The target is a bacterial protein containing a HicB-like antitoxin domain.

Target sequence: MKDSARYIKIVEWNQEDQCFVGQCPGIIGPCCHGDNETEVYDELCRIVEEWLEIAKKENKKLPPPTIGKNIAKQLTKSA

Starting antibody Fv, numbered sequentially along each chain: VH: EVQLQQSGAELVKPGASVKLSCTASGFDIIDHAMHWVKQRPEQGLEWIGRIVPRFGDTKYDPKFQGKATITADTSSNTAYLQLSSLTSEDTAVYYCARLYEDNYWGQGTTLTVSS VL: DIVLTQSQKFMSTSVGDRVSVTCKASQNINNYLAWYQQKPGQSPKALIYSATNRQSGVPDRFTGSGSGTDFTLTISNVQSEDLAEYFCQQSDQLPFTFGGGTKLEIK

Backbone model:
């Protein structure tokens, strides 16, 4: 399993910007955008992979995983 | 306090170009879409376009494609509207604005195109 | 383009009255509708966002209602300073569009 799979990636429509915006909490804030949701997600995946590759090359401790915390349930409860 | 300060009134000849500015204070434009709106007497408000300064991404109403160019400079916290090939139809007040939940408008810039 | 129709171009009222300004969208825009006030010689001032939410600093006599295609701005206890033009604006999709406006006169 790739290290990038341990981090929840978020692509959502930004109503103010009128485009999709991609970010990865714990790794990088808003970093990619576009009108095509799946293309933004693919670009976000590439960005996170590159970020982790650089962090490993620099011998940095990787951020804690963000998976396994029932985020979908939490969103449903607050919505 | 949030403010959008626009450049001063312009009197220009047909066929010329003009560049209007909108400087923000109280927030960073990198975090917010910046919009431009045209208002003519008795003709109401028309959305021109917007920029997302973080990405440099612009979108325009098709009516203004080729007429308007929107840019931003995050280091000076300023958005710009350039209008080209001016005609009398471009005579209007031009506003910059944030047009979502936190909604703020500049004071407007009057452009007069006269021969 | 989404057309916003404000069927009443002029309305007259008196201080203390209740008046309603209407806005109809040409298609469903959910709650992505804002109301603005514009006084002569001034820029528009936002009153309501997301159809029902007052902007900070706006008196509670201004109330937005509706969703989908039919929206209303209600001004209760009208004050003399409410003499203005009122516009709706949709932010559901680009290009953003504005209603034609409703001029409110105070007798």
């Amino acid at each position: 399993m790739k290290d990038s799979a341990r981090y929840i990636k978020i692509v959502e429509w930004n109503q103010e910007d009128q485009c999709f915006v991609g970010q990865c909490p714990g790794i990088i804030g808003p970093c990619c955008h576009g009108d095509n949701e799946t293309e933004v997600y693919d670009e976000l995946c590439r960005i996170v992979e590159e970020w982790l590759e650089i962090a490993k090359k620099e011998n940095k401790k990787l951020p804690p995983p963000t998976i396994g915390k029932n985020i979908a349930k939490q969103l449903t409860k607050s919505a | 306090e949030v403010q959008l300060q626009q450049s001063g009134a312009e009197l220009v000849k047909p066929g010329a170009s003009v560049k209007l500015s909108c400087t923000a204070s109280g927030f960073d434009i990198i975090d917010h879409a910046m919009h431009w709106v045209k208002q003519r007497p008795e003709q109401g408000l028309e959305w021109i376009g917007r920029i997302v300064p973080r990405f440099g991404d612009t979108k325009y109403d098709p009516k203004f494609q080729g007429k308007a160019t929107i840019t931003a400079d995050t280091s000076s916290n300023t958005a710009y509207l350039q209008l080209s090939s001016l005609t009398s139809e471009d005579t209007a007040v031009y506003y910059c604005a944030r047009l979502y939940e936190d909604n703020y408008w500049g004071q407007g810039t009057t452009l007069t195109v006269s021969s | 383009d989404i057309v916003l129709t404000q069927s009443q171009k002029f309305m007259s009222t008196s201080v203390g009255d209740r008046v309603s300004v209407t806005c109809k969208a040409s298609q469903n825009i959910n709650n992505y509708l804002a109301w603005y006030q514009q006084k002569p010689g001034q820029s528009p001032k936002a009153l309501i966002y997301s159809a029902t939410n007052r902007q900070s600093g706006v008196p509670d006599r201004f109330t937005g209602s509706g969703s989908g295609t039919d929206f209303t701005l209600t001004i209760s206890n009208v004050q003399s300073e409410d003499l203005a033009e009122y516009f709706c604006q949709q932010s559901d999709q680009l290009p953003f569009t504005f209603g034609g406006g409703t001029k409110l006169e105070i007798k």

All structures and binding effects described here are computed by a model rather than measured.

## Design 1: VH A33S

The edit VH A33S, in CDR-H1, improves predicted binding. The alanine lies against target E16 and hydrogen-bonds to it through its own backbone. Serine keeps both contacts and adds a hydrogen bond to target D17, although the backbone of VL S91 loses its bond to target Q18. The gain probably comes from the hydroxyl, which gives an acidic residue a partner while adding little bulk. This becomes the working design.

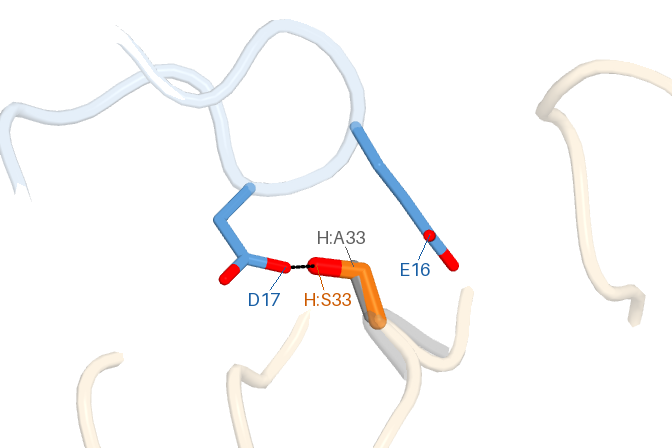
VH A33S beside target E16 and D17, with the old side chain in gray, the new one in orange and target residues in blue. Only one of the repeated predictions is pictured each time, with dashes for its possible hydrogen bonds; some don't hold up in repeat predictions, and the text doesn't count them.

## Design 2: VH H32L

With VH H32L, one position earlier in the loop, predicted affinity falls sharply. The histidine rests against target E16 and hydrogen-bonds to it, and a leucine side chain cannot make such a bond. Leaving a carboxylate beside a nonpolar group is a plausible cause, but the variant cannot be placed reliably on the target, so its contacts are unknown. The histidine stays.

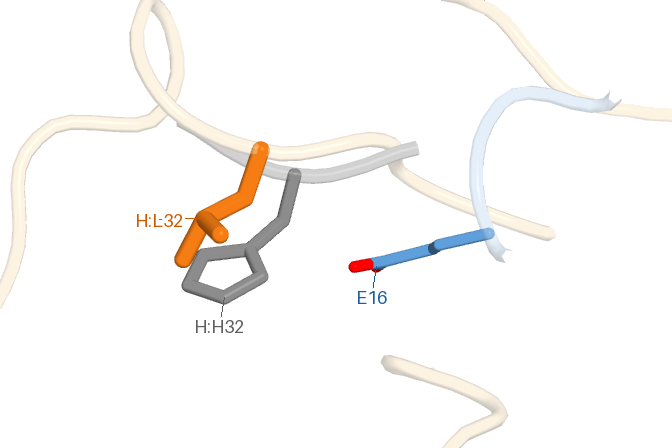
VH H32L, shown with target E16.

## Design 3: VH Y100D

VH Y100D, in CDR-H3, scores below the working design. The tyrosine covers both target Q15 and E16, whereas aspartate reaches only E16 and brings a negative charge close to it. Repulsion and the lost Q15 contact may both contribute. The backbone bond from VL S91 to target Q18 returns but does not rescue the design, and the edit is dropped.

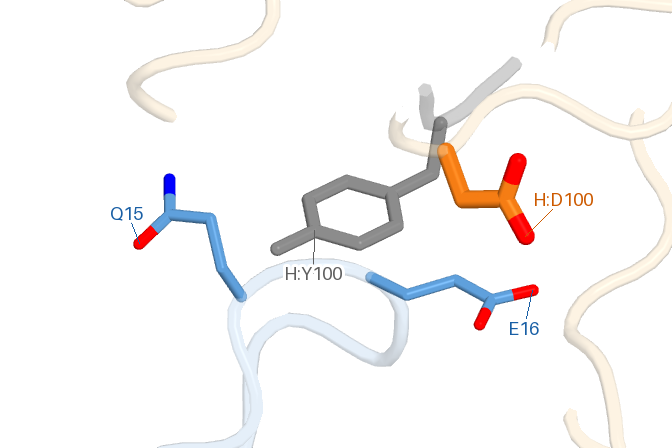
VH Y100D next to target Q15 and E16.

## Design 4: VH R98N

Predicted binding is essentially unchanged by VH R98N, at the base of CDR-H3. The arginine only grazes target E16, and asparagine makes no lasting contact with the target. Elsewhere, VH S33 gains a hydrogen bond to the backbone of target E16. Despite its complementary charge, the arginine appears to contribute little. The edit is not carried forward.

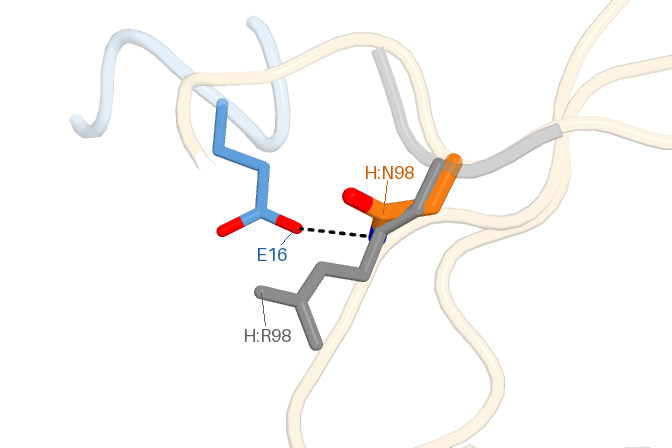
VH R98N in relation to target E16.

## Design 5: VH R50Y

The CDR-H2 edit VH R50Y greatly reduces predicted binding. Arginine donates a hydrogen bond to the backbone of target D17, and with tyrosine there is no dependable model of the complex. A rigid, neutral ring probably cannot reproduce the reach of arginine or its positive charge near this acidic loop. The working design keeps VH R50.

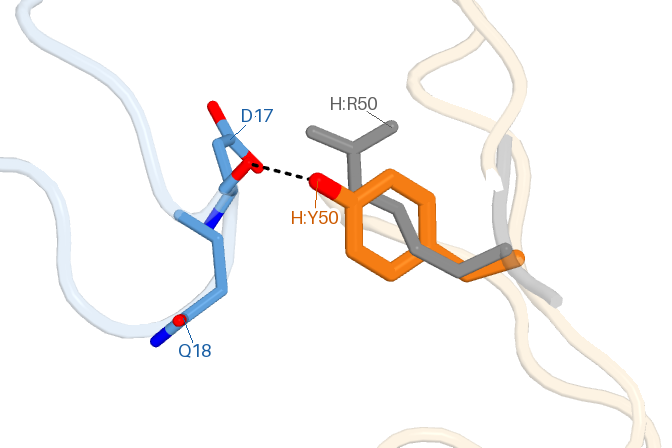
VH R50Y with target D17 and Q18.

## Design 6: VH S33K

VH S33K scores far below the working design. Serine fits against target E16 and bonds to both E16 and D17, while the placement of the lysine variant is uncertain. A positive charge might seem ideal beside two acidic residues, but the long side chain probably has too little room. Serine is retained.

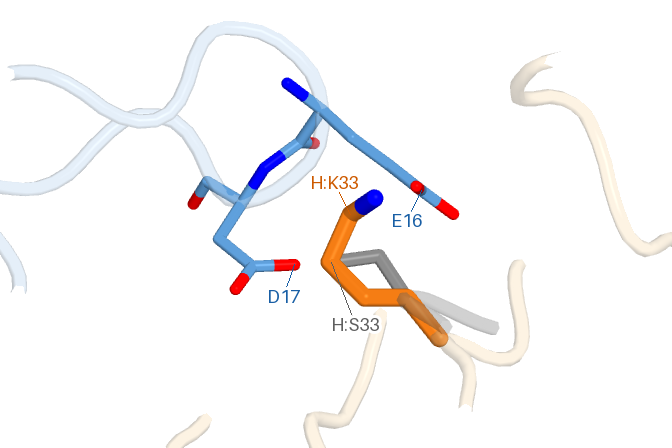
VH S33K laid onto the earlier design's pose, with target E16 and D17.

## Design 7: VH R54Y

Predicted affinity rises with VH R54Y, in CDR-H2. The arginine already lies against target P30. Tyrosine preserves that contact and adds a hydrogen bond to the proline's backbone. Aromatic rings generally sit well against proline, so the ring and the new bond may both help. The working design now carries VH A33S + R54Y.

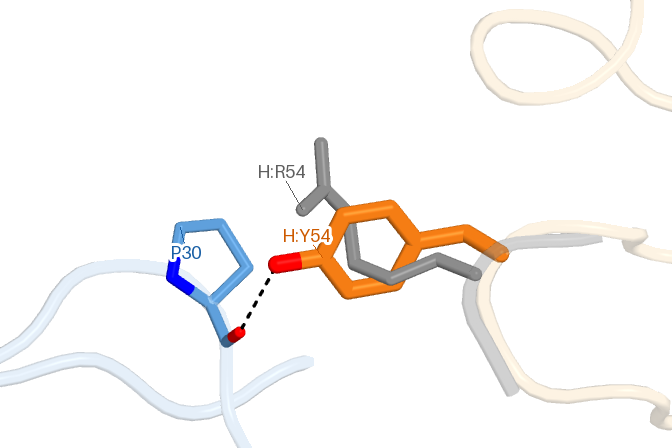
VH R54Y beside target P30.

## Design 8: VH D31S

After VH D31S, in CDR-H1, predicted binding is much reduced. The aspartate only brushes target E16, and serine has no persistent contact. The larger changes are in the other chain, where the backbone of VL D92 loses its hydrogen bonds to target Q15 and Q18, and that of VL L94 loses its bond to Q18. The local contacts do not explain these distant losses. The edit is discarded.

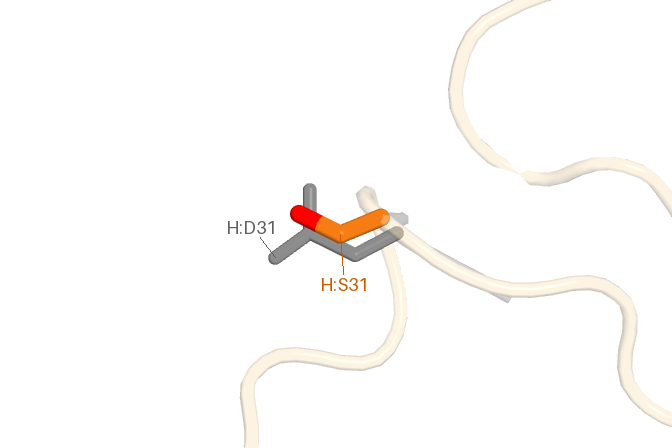
VH D31S, with no target residue near enough to be drawn.

## Design 9: VL L94K

VL L94K, in CDR-L3, causes a steep fall in predicted affinity. Leucine presses against target Q18 and also bonds to it through its backbone. Lysine could in principle keep the backbone bond, which suggests that the compact, nonpolar side chain matters. The variant's pose is too uncertain to confirm this, and leucine remains.

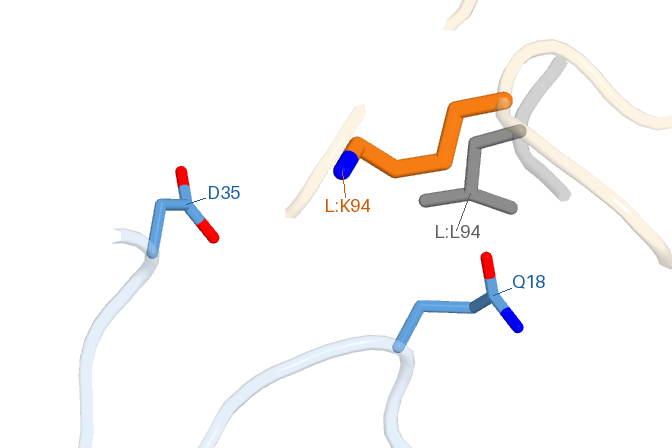
VL L94K with target Q18 and D35.

## Design 10: VH D57T

The CDR-H2 edit VH D57T scores about level with the working design. Aspartate both touches target H33 and hydrogen-bonds to it, while threonine keeps the contact without the bond. That bond therefore seems to be worth little, perhaps because water can satisfy the same groups. The working design is left as it is.

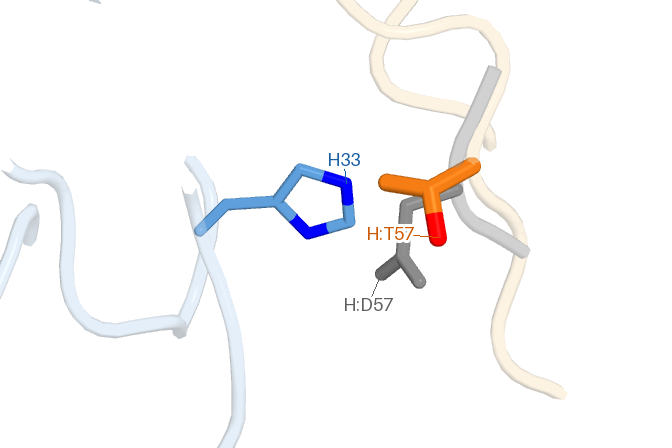
VH D57T next to target H33.

## Design 11: VH Y100D

Made again, now in the presence of VH Y54, VH Y100D reduces predicted binding. As in design 3, the contact with target Q15 disappears and the aspartate sits close to the like charge of target E16. The change in CDR-H2 does not appear to alter what this CDR-H3 position prefers, and the tyrosine stays.

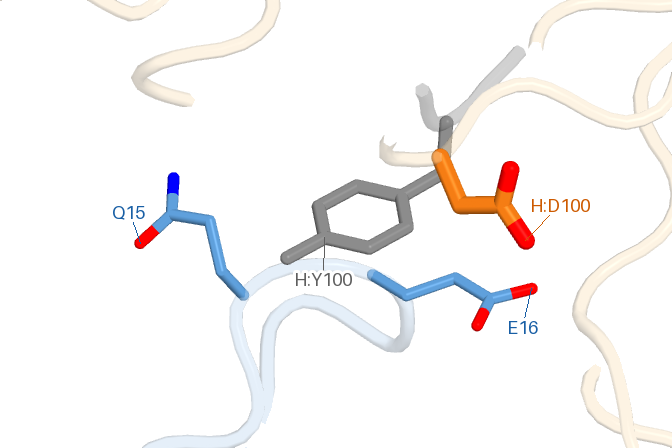
VH Y100D, shown with target Q15 and E16.

## Design 12: VH S33V

Predicted affinity falls a long way with VH S33V. Valine makes none of the serine's hydrogen bonds to target E16 and D17, and instead touches target D17 and H33 in a shifted pose. VH H32 loses its hold on target E16, and VL L94 loses its backbone bond to target Q18. A branched, nonpolar side chain seems to fit here only if the antibody moves, at a cost to both chains. The edit is rejected.

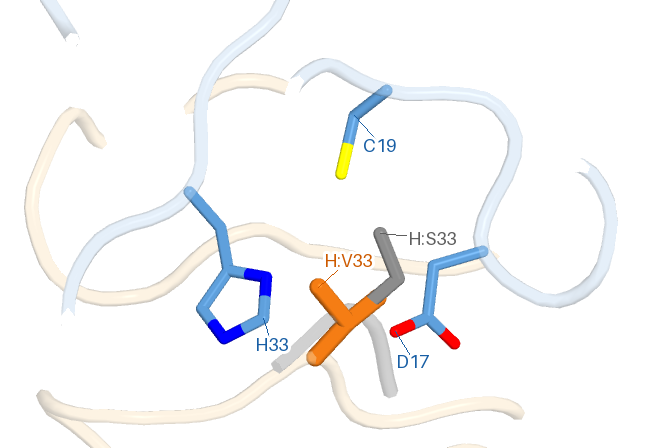
VH S33V with the old binder laid onto the new pose, showing target D17, C19 and H33.

## Design 13: VH Y100R

With VH Y100R, predicted binding is reduced. Arginine lies against target E16 and forms a salt bridge with it, but gives up the tyrosine's contact with target Q15. Both charges have now fared worse at this position, so repulsion cannot be the whole explanation. Their shared loss points to the value of a broad ring that spans both target residues. VH Y100 is kept.

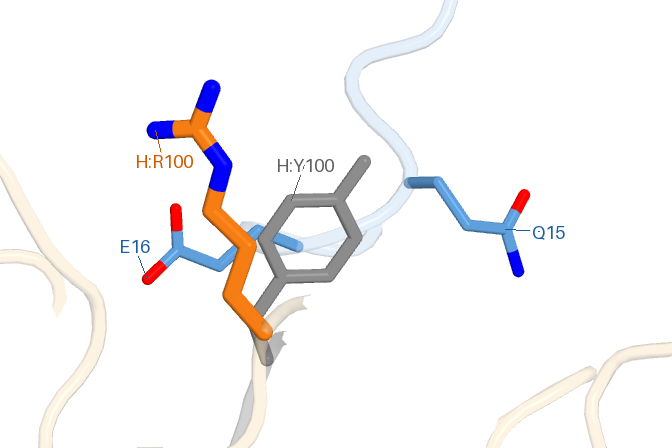
VH Y100R beside target Q15 and E16.

## Design 14: VH D102E

VH D102E, in CDR-H3, scores above the working design. The edit keeps the negative charge and lengthens the side chain by one methylene group. Neither residue touches the target consistently, so the contacts do not explain the gain, though an indirect effect on the loop is possible. The working design becomes VH A33S + R54Y + D102E.

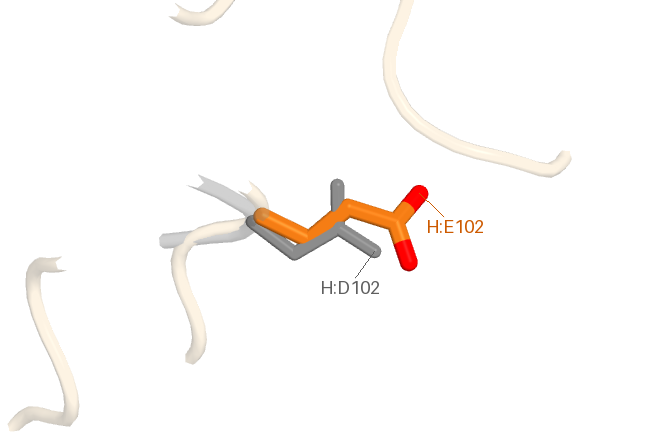
VH D102E, with no target residue close enough to appear.

## Design 15: VH K59L

Predicted affinity falls with VH K59L, in CDR-H2. Lysine forms a salt bridge with target D35 and a hydrogen bond to the backbone of target Q18. Leucine, shorter and uncharged, no longer engages the target, and the bond between VH D57 and target H33 also disappears. The missing amino group is the likely cause, and the lysine is retained.

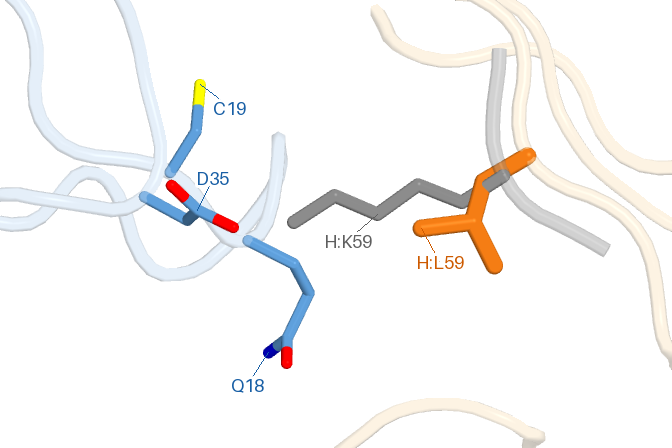
VH K59L with target Q18, C19 and D35.

## Design 16: VH F55W

VH F55W, also in CDR-H2, leaves predicted binding about the same. Phenylalanine covers target V21, P30, C31, C32 and H33, and tryptophan reaches all but V21, so this patch seems to accept either ring. VH D57 loses its hydrogen bond to target H33, and VH K59 its bond to the backbone of target Q18. Design 15 loses these same two bonds, which hints that the salt bridge is the more important loss there. The edit is not adopted.

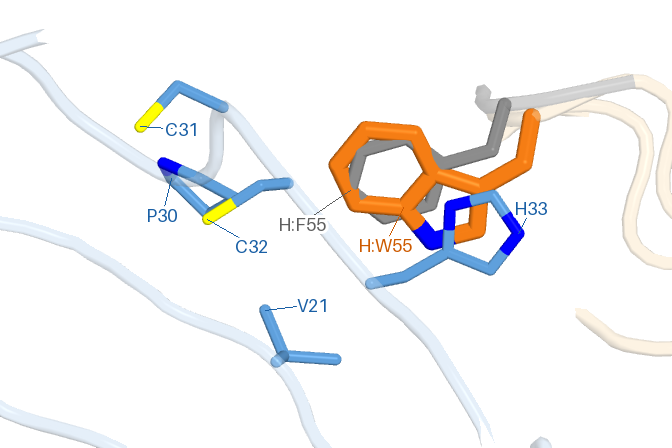
VH F55W with target V21, P30, C31, C32 and H33.

## Design 17: VH S33H

Predicted binding is severely reduced by VH S33H. In the working design, the serine bonds to target D17 and E16, including the backbone of E16. The histidine variant gives no trustworthy pose. Lysine, valine and histidine differ in chemistry but are all larger than serine and alanine, so limited space is the simplest inference. Serine stays.

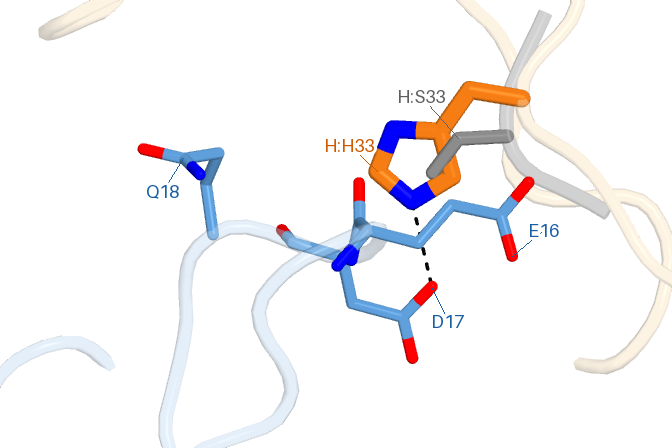
VH S33H near target E16, D17 and Q18.

## Design 18: VL L94I

With VL L94I, predicted affinity hardly moves. Isoleucine preserves both the side-chain contact and the backbone hydrogen bond that leucine makes with target Q18. Set against the lysine of design 9, this suggests that nonpolar character and size matter more here than where the side chain branches. The working design keeps leucine.

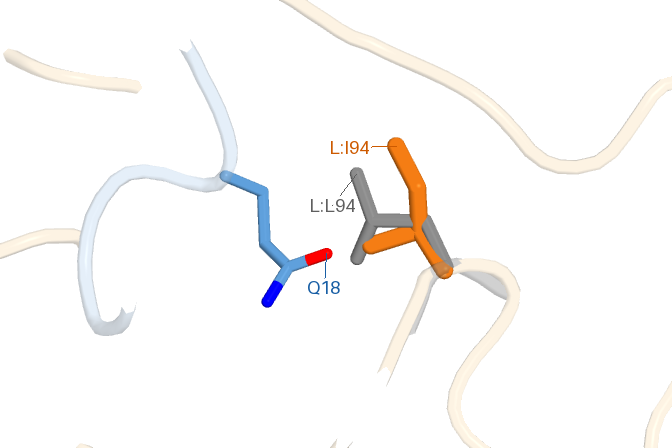
VL L94I beside target Q18.

## The final design

The best design overall is design 14, VH A33S + R54Y + D102E. It scores far above the starting antibody, and its interface is predicted with confidence.

Final sequence: VH: EVQLQQSGAELVKPGASVKLSCTASGFDIIDHSMHWVKQRPEQGLEWIGRIVPYFGDTKYDPKFQGKATITADTSSNTAYLQLSSLTSEDTAVYYCARLYEENYWGQGTTLTVSS VL: DIVLTQSQKFMSTSVGDRVSVTCKASQNINNYLAWYQQKPGQSPKALIYSATNRQSGVPDRFTGSGSGTDFTLTISNVQSEDLAEYFCQQSDQLPFTFGGGTKLEIK

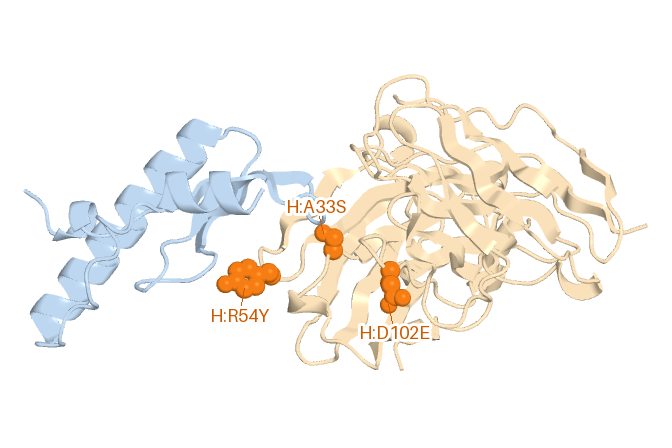
The whole final complex, with the target in pale blue, the binder in pale orange and the side chains that differ from the start as orange spheres.

## What the predictions favor

The predictions favor a binder that surrounds the target segment from Q15 to Q18 with well-fitted hydrogen-bond partners. Target E16 and D17 are best served by histidine at VH 32, a small hydroxyl-bearing serine at VH 33 and arginine at VH 50, with tyrosine at VH 100 spanning target Q15 and E16. The backbone of CDR-L3 holds target Q15 and Q18, and either leucine or isoleucine suits VL 94.

Beyond that segment, the favored residues are tyrosine at VH 54 against target P30, phenylalanine or tryptophan at VH 55 over target P30 to H33, and lysine at VH 59 paired with target D35. Aspartate at VH 31 and glutamate at VH 102 are also preferred, for reasons their own contacts do not reveal. VH 57 and VH 98 each tolerate the one replacement tried.

The edits to avoid are larger side chains at VH 33, a charge in place of the ring at VH 100, lysine at VL 94, and those that remove the polar contacts of VH 32, 50 or 59. Although the site is acidic, adding positive charge does not improve predicted binding at any position tried, and fit appears to matter more.